Antibody variants against a YcgL domain protein

The target is the YcgL domain-containing protein GPB2148_3722 from Pseudomonadota, and the sequence used may represent one domain of it. Its site combines largely hydrophobic strand residues with loops and a helical segment rich in charged side chains. The binder is an antibody Fv. All structures and binding outcomes described here are computed rather than measured.

Target sequence: MKHLVEIFRSSRKEEMYLYVEKANGLKDVPEILMKQFGEPESVMTLVLEPTRKLARVSTAEVLEGLERNGFFLQMPPTAAELLRREGSRE

Starting design: VH: QITLKESGPTLVKPTQTLTLTCTFSGFSLSTNGVIASWIRQPPGKALEWLASITSDDRKNNNPSLKSRLTVTKDTSKNQVVLTMTNMDPVDTATYYCARSLNNVFGVSGLQIWGQGTLVTVSS VL: DIQMTQSPSSLSTSVGDRVTITCRASQDIKSALAWYQQKPGKAPKLLIYAADELESGVASRFSGSGSGTDFTFTISSLQPEDVATYFCQQSYRYPWTFGQGTKLEIK

The two are predicted to dock like this:
């Protein structure tokens, strides 16, 4: 089924995102998590369905998190992931 | 309308330092996921990526140019600056700035380009 | 570094023909590939990003496909205004690298 999802970026951590149902917003996100996430900045609204591809997380995991918890938290890239992006020199 | 414009000298002598400024209009360099990049193209040759700087100030330089490159930004002026030391005639090229976005879909292509500025390095 | 090998280097064909250009990455870049059009004296123009996503405002005759290391760019029906050089670019890992280009001409 299609989900209208709003995605927020963390003010505290690079590439840390919260996905929520647009109609529900952030109300199901625990207060402790919101303190760690910082001021959320909305970066997009999109229709998310199982076939839609995301770059760093599986769409199935996102949809499951929305169903079970009312949100999905995408963690920042690990140090290993960042090293892979920066590539090897010479 | 979003536009990028390169400015700086068009003629540089060998060994001198080149400083180019890219001025962004119609959007803020602080916008989520913005990546500003410098790319050059020698006449009749392939494009070469030089450097990128993100909205959260992560910088990456092309290692083939070693420490010759410095990229910085001034968000109050909405500008990105490229500095390239020890210029040589082989560095003669059109220099472009361009913008891409990094988001949940990864890094986009370079969606918006400046018109480019030809920099000639000769005695 | 990730090398981008583009084929063919030049192509001459007729208006209305289907055009296919390929790009191979020296290592897996997932779908982090873009296609650009460049006309003489102009900056490049983004046509396709994420291997198969059409950039806003770009004609539907342009398309892209592929993932991993092998990518294809297609013009379904060549138009006179499509005379240009086309090139691919990966953004999976720094340094970002470009293909050498394919010069497209009309017979």
């Amino acid at each position: 089924m299609k989900h209208l999802v709003e995605i927020f970026r963390s003010s505290r951590k690079e590439e840390m995102y919260l996905y929520v149902e647009k109609a529900n917003g952030l109300k199901d996100v625990p207060e402790i998590l919101m303190k760690q996430f910082g001021e959320p900045e909305s970066v997009m609204t999109l229709v998310l369905e199982p076939t839609r591809k995301l770059a760093r997380v599986s769409t199935a995991e996102v949809l499951e998190g929305l169903e079970r918890n009312g949100f999905f938290l995408q963690m920042p890239p690990t140090a290993a992931e960042l090293l892979r992006r920066e590539g090897s020199r010479e | 309308q979003i536009t990028l414009k390169e400015s700086g000298p068009t003629l540089v002598k060998p060994t001198q330092t080149l400083t180019l400024t890219c001025t962004f209009s119609g959007f803020s360099l602080s916008t989520n996921g913005v990546i500003a990049s410098w790319i050059r193209q020698p006449p009749g040759k392939a494009l070469e990526w030089l450097a990128s700087i993100t909205s959260d100030d992560r910088k990456n330089n092309n290692p083939s140019l070693k420490s010759r490159l410095t990229v910085t930004k001034d968000t109050s002026k909405n500008q990105v600056v490229l500095t390239m030391t020890n210029m040589d005639p082989v560095d003669t090229a059109t220099y472009y700035c361009a913008r891409s976005l990094n988001n949940v879909f990864g890094v986009s292509g370079l969606q918006i380009w400046g018109q480019g500025t030809l920099v000639t390095v000769s005695s | 570094d990730i090398q981008m090998t583009q084929s063919p280097s030049s192509l001459s064909t007729s208006v209305g023909d289907r055009v296919t250009i390929t790009c191979r990455a020296s290592q897996d870049i997932k779908s982090a590939l873009a296609w650009y059009q460049q006309k003489p004296g102009k900056a490049p123009k983004l046509l396709i990003y994420a291997a198969d996503e059409l950039e806003s405002g770009v004609a539907s005759r342009f398309s892209g496909s592929g993932s991993g290391t092998d990518f294809t760019f297609t013009i379904s029906s060549l138009q006179p205004e499509d005379v240009a050089t086309y090139f691919c670019q990966q953004s999976y890992r720094y340094p970002w690298t470009f293909g050498q280009g394919t010069k497209l001409e009309i017979k």

The prefixes H: and L: mark the binder's heavy and light chains, and target residues have no prefix. Numbering is sequential along each chain. Each mutant is built on and compared with the parent, the best design so far.

1. The mutant H:D56K/N103F/G106W ranks far below the starting design, which remains the parent. Originally, H:D56 lies against the like-charged E14, H:N103 rests on M44, and H:G106 grazes A55. Lysine should suit E14, but the mutant has no reliable placement on the target. The new aromatic rings may crowd CDR-H3, although no single replacement can be blamed.

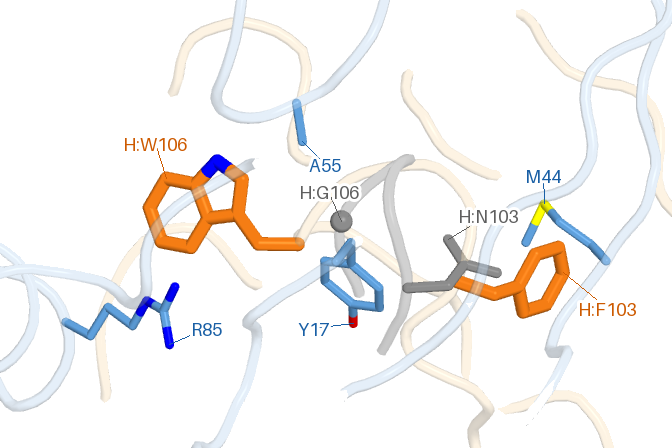
H:N103F/G106W overlaid on the parent's pose near Y17, M44, A55 and R85, with old side chains gray, new ones orange and target residues blue. Dashes in these pictures mark polar contacts in a single prediction; the description keeps to bonds found in a majority of the models.

2. H:F105K also ranks far lower. The parent's phenylalanine sits among M44, L46, R52 and L54, whereas the lysine mutant yields no dependable complex. A positive charge is probably unwelcome on this mostly nonpolar patch, particularly beside R52.

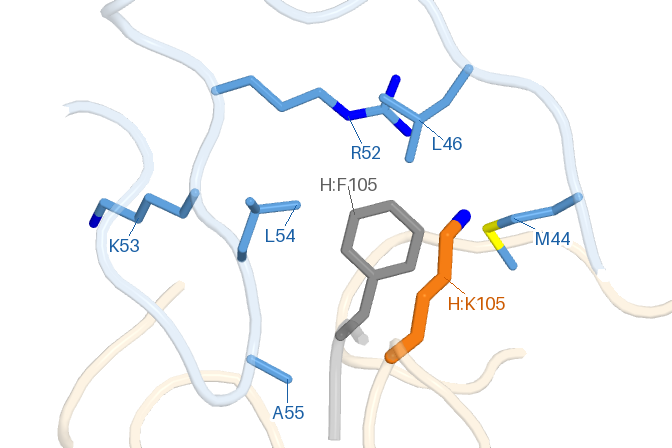
H:F105K with target residues M44, L46, R52 and L54.

3. Combining H:N32S/N103I with L:R93E lowers the rank sharply. In the parent, H:N32 touches R9 and H:N103 touches M44, while L:R93 lies along R84, R85 and G87 and hydrogen-bonds to the R84 backbone. The mutant's position is uncertain, so contacts cannot show which replacement is costly.

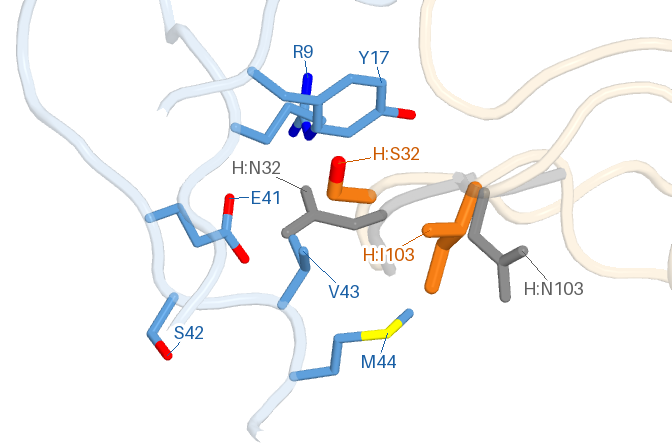
H:N32S/N103I overlaid on the parent's pose near R9, Y17 and M44.

4. With H:N32D and L:Y94M, the design ranks much lower. L:Y94 normally leans on E86 and shares a backbone hydrogen bond with R85. Methionine removes its ring, and aspartate puts a charge where H:N32 meets R9. That charge looks complementary, but no trustworthy complex emerges in which to examine either change.

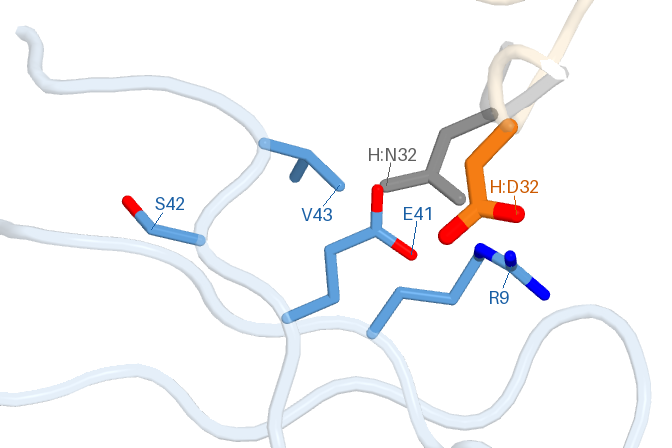
H:N32D overlaid on the parent's pose near R9, E41, S42 and V43.

5. H:N32R/F105Y together with L:Y92W ranks far below the parent. Arginine brings a like charge toward R9, tyrosine adds a hydroxyl near M44 and L46, and tryptophan enlarges a residue that only brushes R85. Any of these could interfere, but the mutant cannot be placed with confidence.

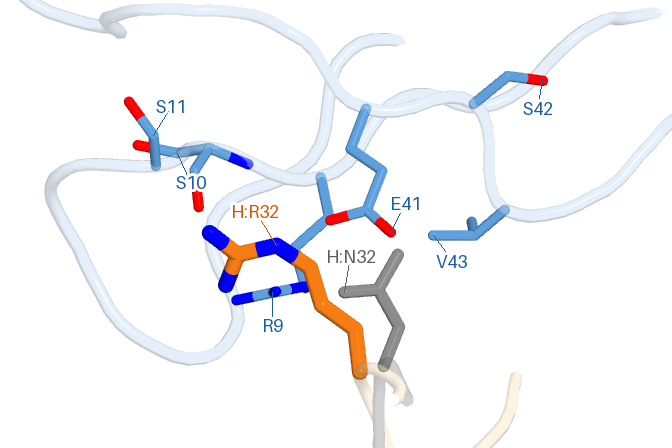
H:N32R overlaid on the parent's pose near R9, S10, S11 and E41.

6. H:N103S/F105M ranks lower. Serine exchanges the M44 contact for a backbone hydrogen bond to R56, and methionine only skims the patch that phenylalanine occupies. H:V104 also loses M44 and L54, although L:S31 gains K53. Looser packing along CDR-H3 may explain the decline, with neither replacement isolated.

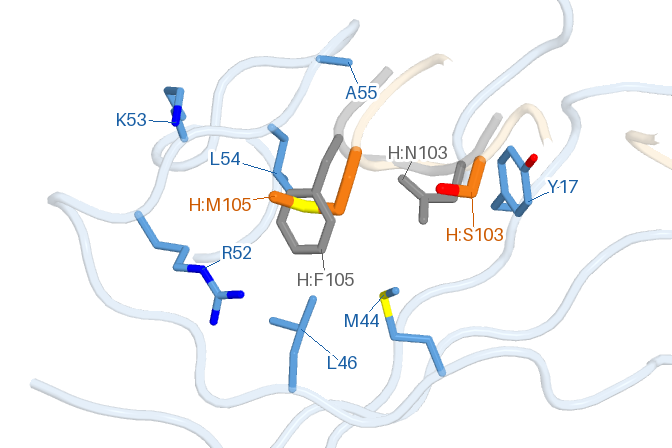
H:N103S/F105M with target residues Y17, M44, L46, R52 and L54.

7. L:R93Y leaves the rank essentially unchanged and is not kept. Tyrosine still lies against R84 and R85 but gives up G87 and the hydrogen bond to the R84 backbone. Meanwhile, H:R58 switches its salt bridge from E86 to E15 and approaches the like-charged R85. Arginine thus appears dispensable at L:93.

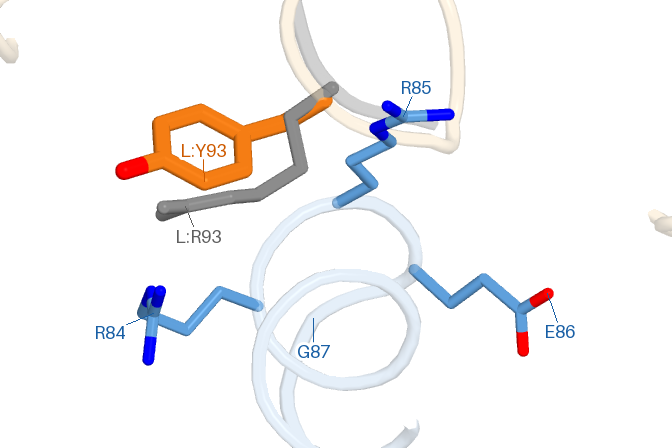
L:R93Y with target residues R84, R85, E86 and G87.

8. H:F105L ranks higher and becomes the parent. Leucine keeps the M44 contact but lacks phenylalanine's packing against L46, R52 and L54, and H:V104 loses L54 as well. These losses do not explain the gain. A smaller, branched hydrophobic side chain may simply fit more comfortably beside M44.

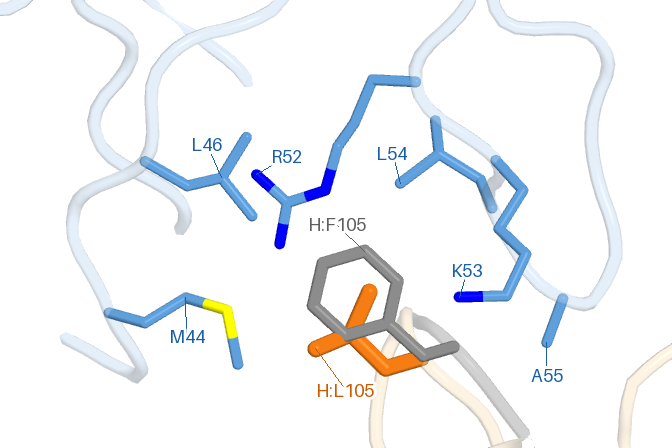
H:F105L with target residues M44, L46, R52 and L54.

9. H:N102Q/N103F/V104L falls far below this parent. Before replacement, H:N102 hydrogen-bonds to E15, R56 and, through its backbone, Y17, while the H:N103 backbone bonds to R56. H:V104 nestles among I7, Y17, Y19 and M44 and pairs its backbone with that of A55. Enlarging all three side chains leaves no reliable arrangement, perhaps because this closely fitted segment has little spare room.

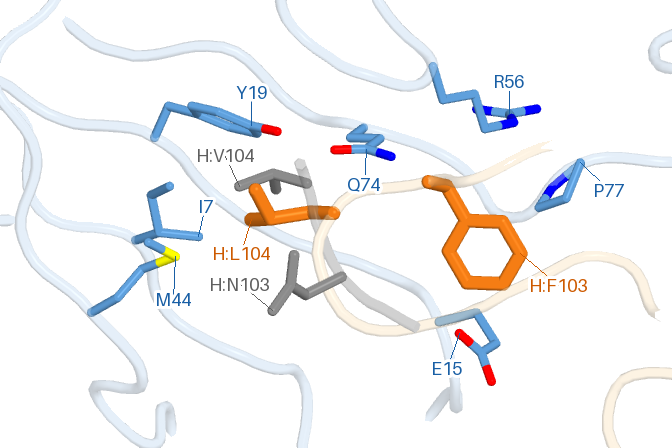
H:N103F/V104L with target residues I7, E15, Y19, M44 and R56.

10. The mutant H:N32S/N102Q/N103S ranks lower. H:S32 retains R9 but trades a hydrogen bond to the S10 backbone for one to E14. H:Q102 keeps the Y17 backbone bond and touches E15, losing the hydrogen bonds to E15 and R56. H:S103 loses its R56 bond, H:V104 leaves M44, and H:R58 nears R85. A thinner polar network may contribute, but the individual effects are unresolved.

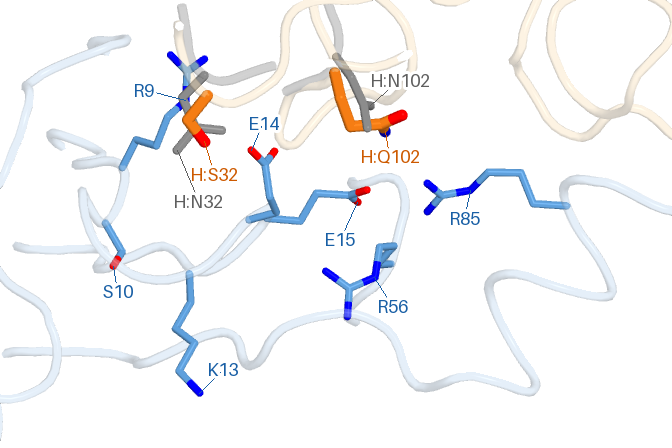
H:N32S/N102Q with target residues R9, S10, E14, E15 and R56.

11. H:G33Y/R58Y/N102F ranks much lower. Aromatic residues replace a glycine that grazes R9 and E14, an arginine paired with E86, and the asparagine bonded to E15 and R56. No credible complex results. Both crowding and the loss of polar partners are plausible causes.

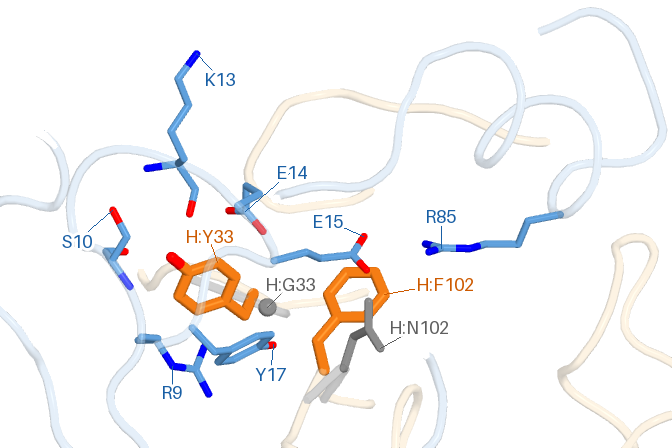
H:G33Y/N102F overlaid on the parent's pose near R9, E14, E15 and Y17.

12. Introducing H:V104K with L:D52E/R93H sends the rank far lower. In the parent, L:D52 has no consistent target contact and L:R93 engages R84 and R85. Lysine is the likeliest difficulty, since it puts a charge where valine meets I7, Y17, Y19 and M44. This remains an inference, as the replacements come together and the mutant's placement is uncertain.

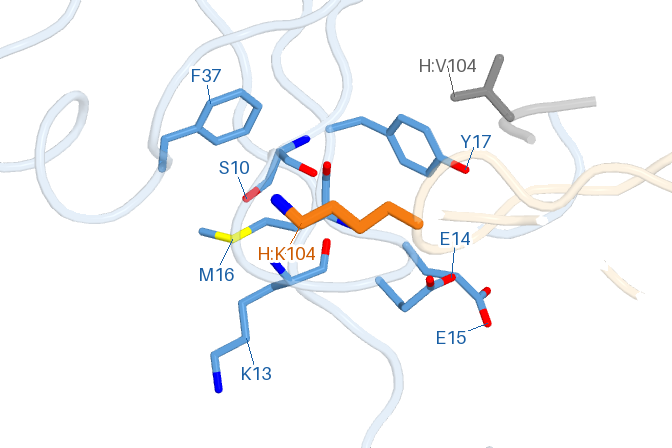
H:V104K overlaid on the parent's pose near E14, E15, M16 and Y17.

13. On its own, H:R58Y ranks far lower. The parent's arginine rests against L82 and forms a salt bridge with E86, whereas the tyrosine mutant has no well-defined position on the target. This suggests that a long, positively charged side chain matters here, and its loss could suffice to explain mutant 11.

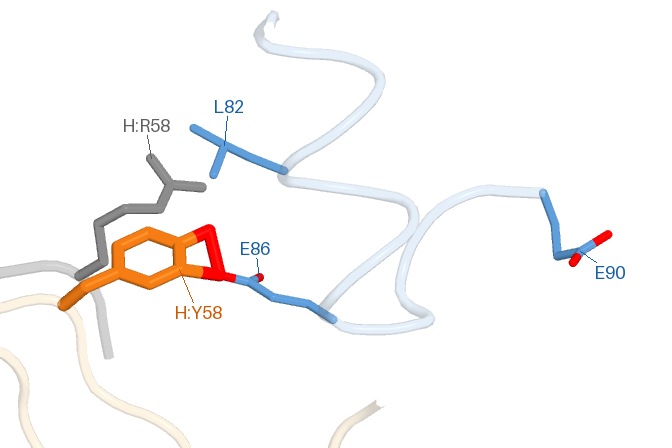
H:R58Y with target residues L82, E86 and E90.

14. H:N102H with L:R93Q/Y94H ranks higher, and all three replacements pass into the parent. H:H102 keeps the Y17 backbone bond and lies against E15, without asparagine's hydrogen bonds to E15 and R56. Those bonds are therefore apparently not essential, despite their loss in mutant 10. L:Q93 leaves R84 and R85 for G87, while L:H94 preserves tyrosine's contacts and adds a hydrogen bond to the R85 backbone. Elsewhere, H:N32 bonds to the S11 backbone and H:R58 gains a salt bridge with E15 while nearing R85, but H:N60 loses E86 and H:V104 loses M44. The gain belongs to the combination.

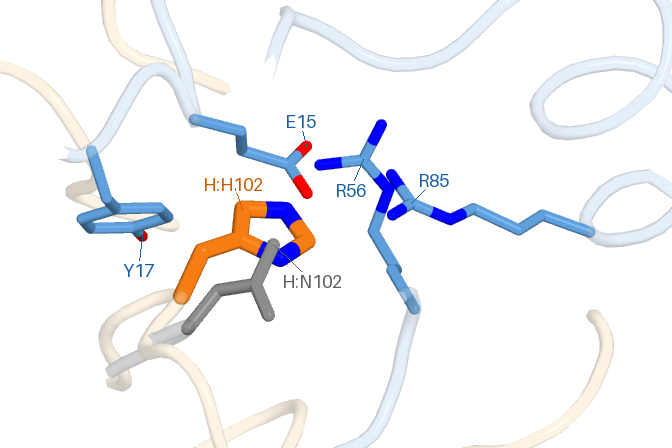
H:N102H with target residues E15, Y17, R56 and R85.

15. Pairing H:N32G with L:H94Y raises the rank, and both are kept. Glycine only brushes R9 and E14, giving up asparagine's hydrogen bonds to R9, S10 and S11. The restored tyrosine loses histidine's extra bond but keeps the backbone pairing with R85 and lies against both R85 and E86. H:N60 gains a hydrogen bond to R89, and H:R58 loses both its E15 salt bridge and its proximity to R85. Greater freedom in CDR-H1 or better tyrosine packing could be responsible.

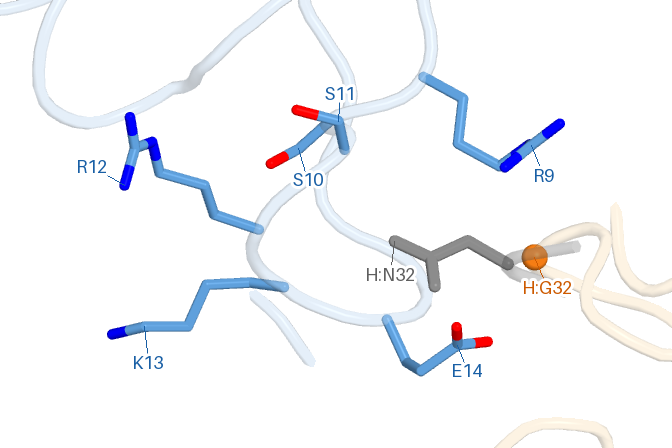
H:N32G with target residues R9, S10, S11 and E14.

The best design is mutant 15, which differs from the start by H:N32G/N102H/F105L and L:R93Q. It ranks far higher than the starting design, and its interface is predicted with confidence.

Final design: VH: QITLKESGPTLVKPTQTLTLTCTFSGFSLSTGGVIASWIRQPPGKALEWLASITSDDRKNNNPSLKSRLTVTKDTSKNQVVLTMTNMDPVDTATYYCARSLHNVLGVSGLQIWGQGTLVTVSS VL: DIQMTQSPSSLSTSVGDRVTITCRASQDIKSALAWYQQKPGKAPKLLIYAADELESGVASRFSGSGSGTDFTFTISSLQPEDVATYFCQQSYQYPWTFGQGTKLEIK

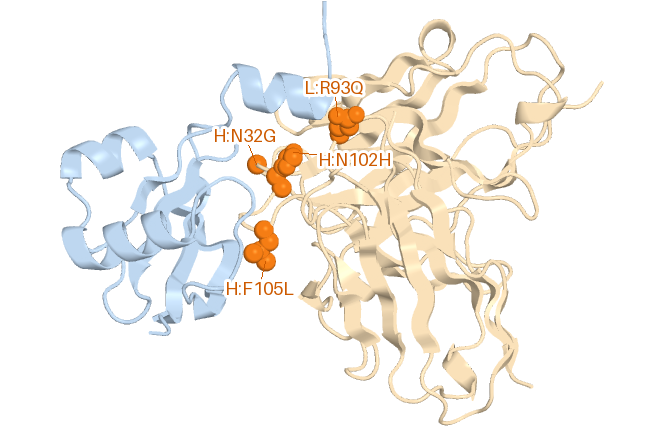
The final complex, with the target pale blue, the binder pale orange and the side chains that differ from the start as orange spheres.

The predictions favor compact hydrophobic residues where CDR-H3 meets the target's strands. Valine at H:104 sits against I7, Y17, Y19 and L54, with its backbone bonded to A55. Beside M44, leucine at H:105 is preferred to phenylalanine. Histidine at H:102, which maintains the backbone bond to Y17, and glycine at H:32 are supported only in combination with other replacements.

Along the charged helix, the predictions favor arginine at H:58, touching L82 and pairing with E86. Tyrosine or histidine at L:94 appears in the improved designs, holding the backbone bond to R85, while L:93 accommodates tyrosine or glutamine as well as arginine. Hydrogen bonds from H:G33 and H:S55 to E14 and a salt bridge from L:E53 to R52 add to the modelled interface. For predicted binding, the clearest things to avoid are lysine at H:105 and tyrosine at H:58. Charge at H:104 and simultaneous enlargement of several CDR-H3 residues also look unfavorable, although that evidence comes only from combined replacements.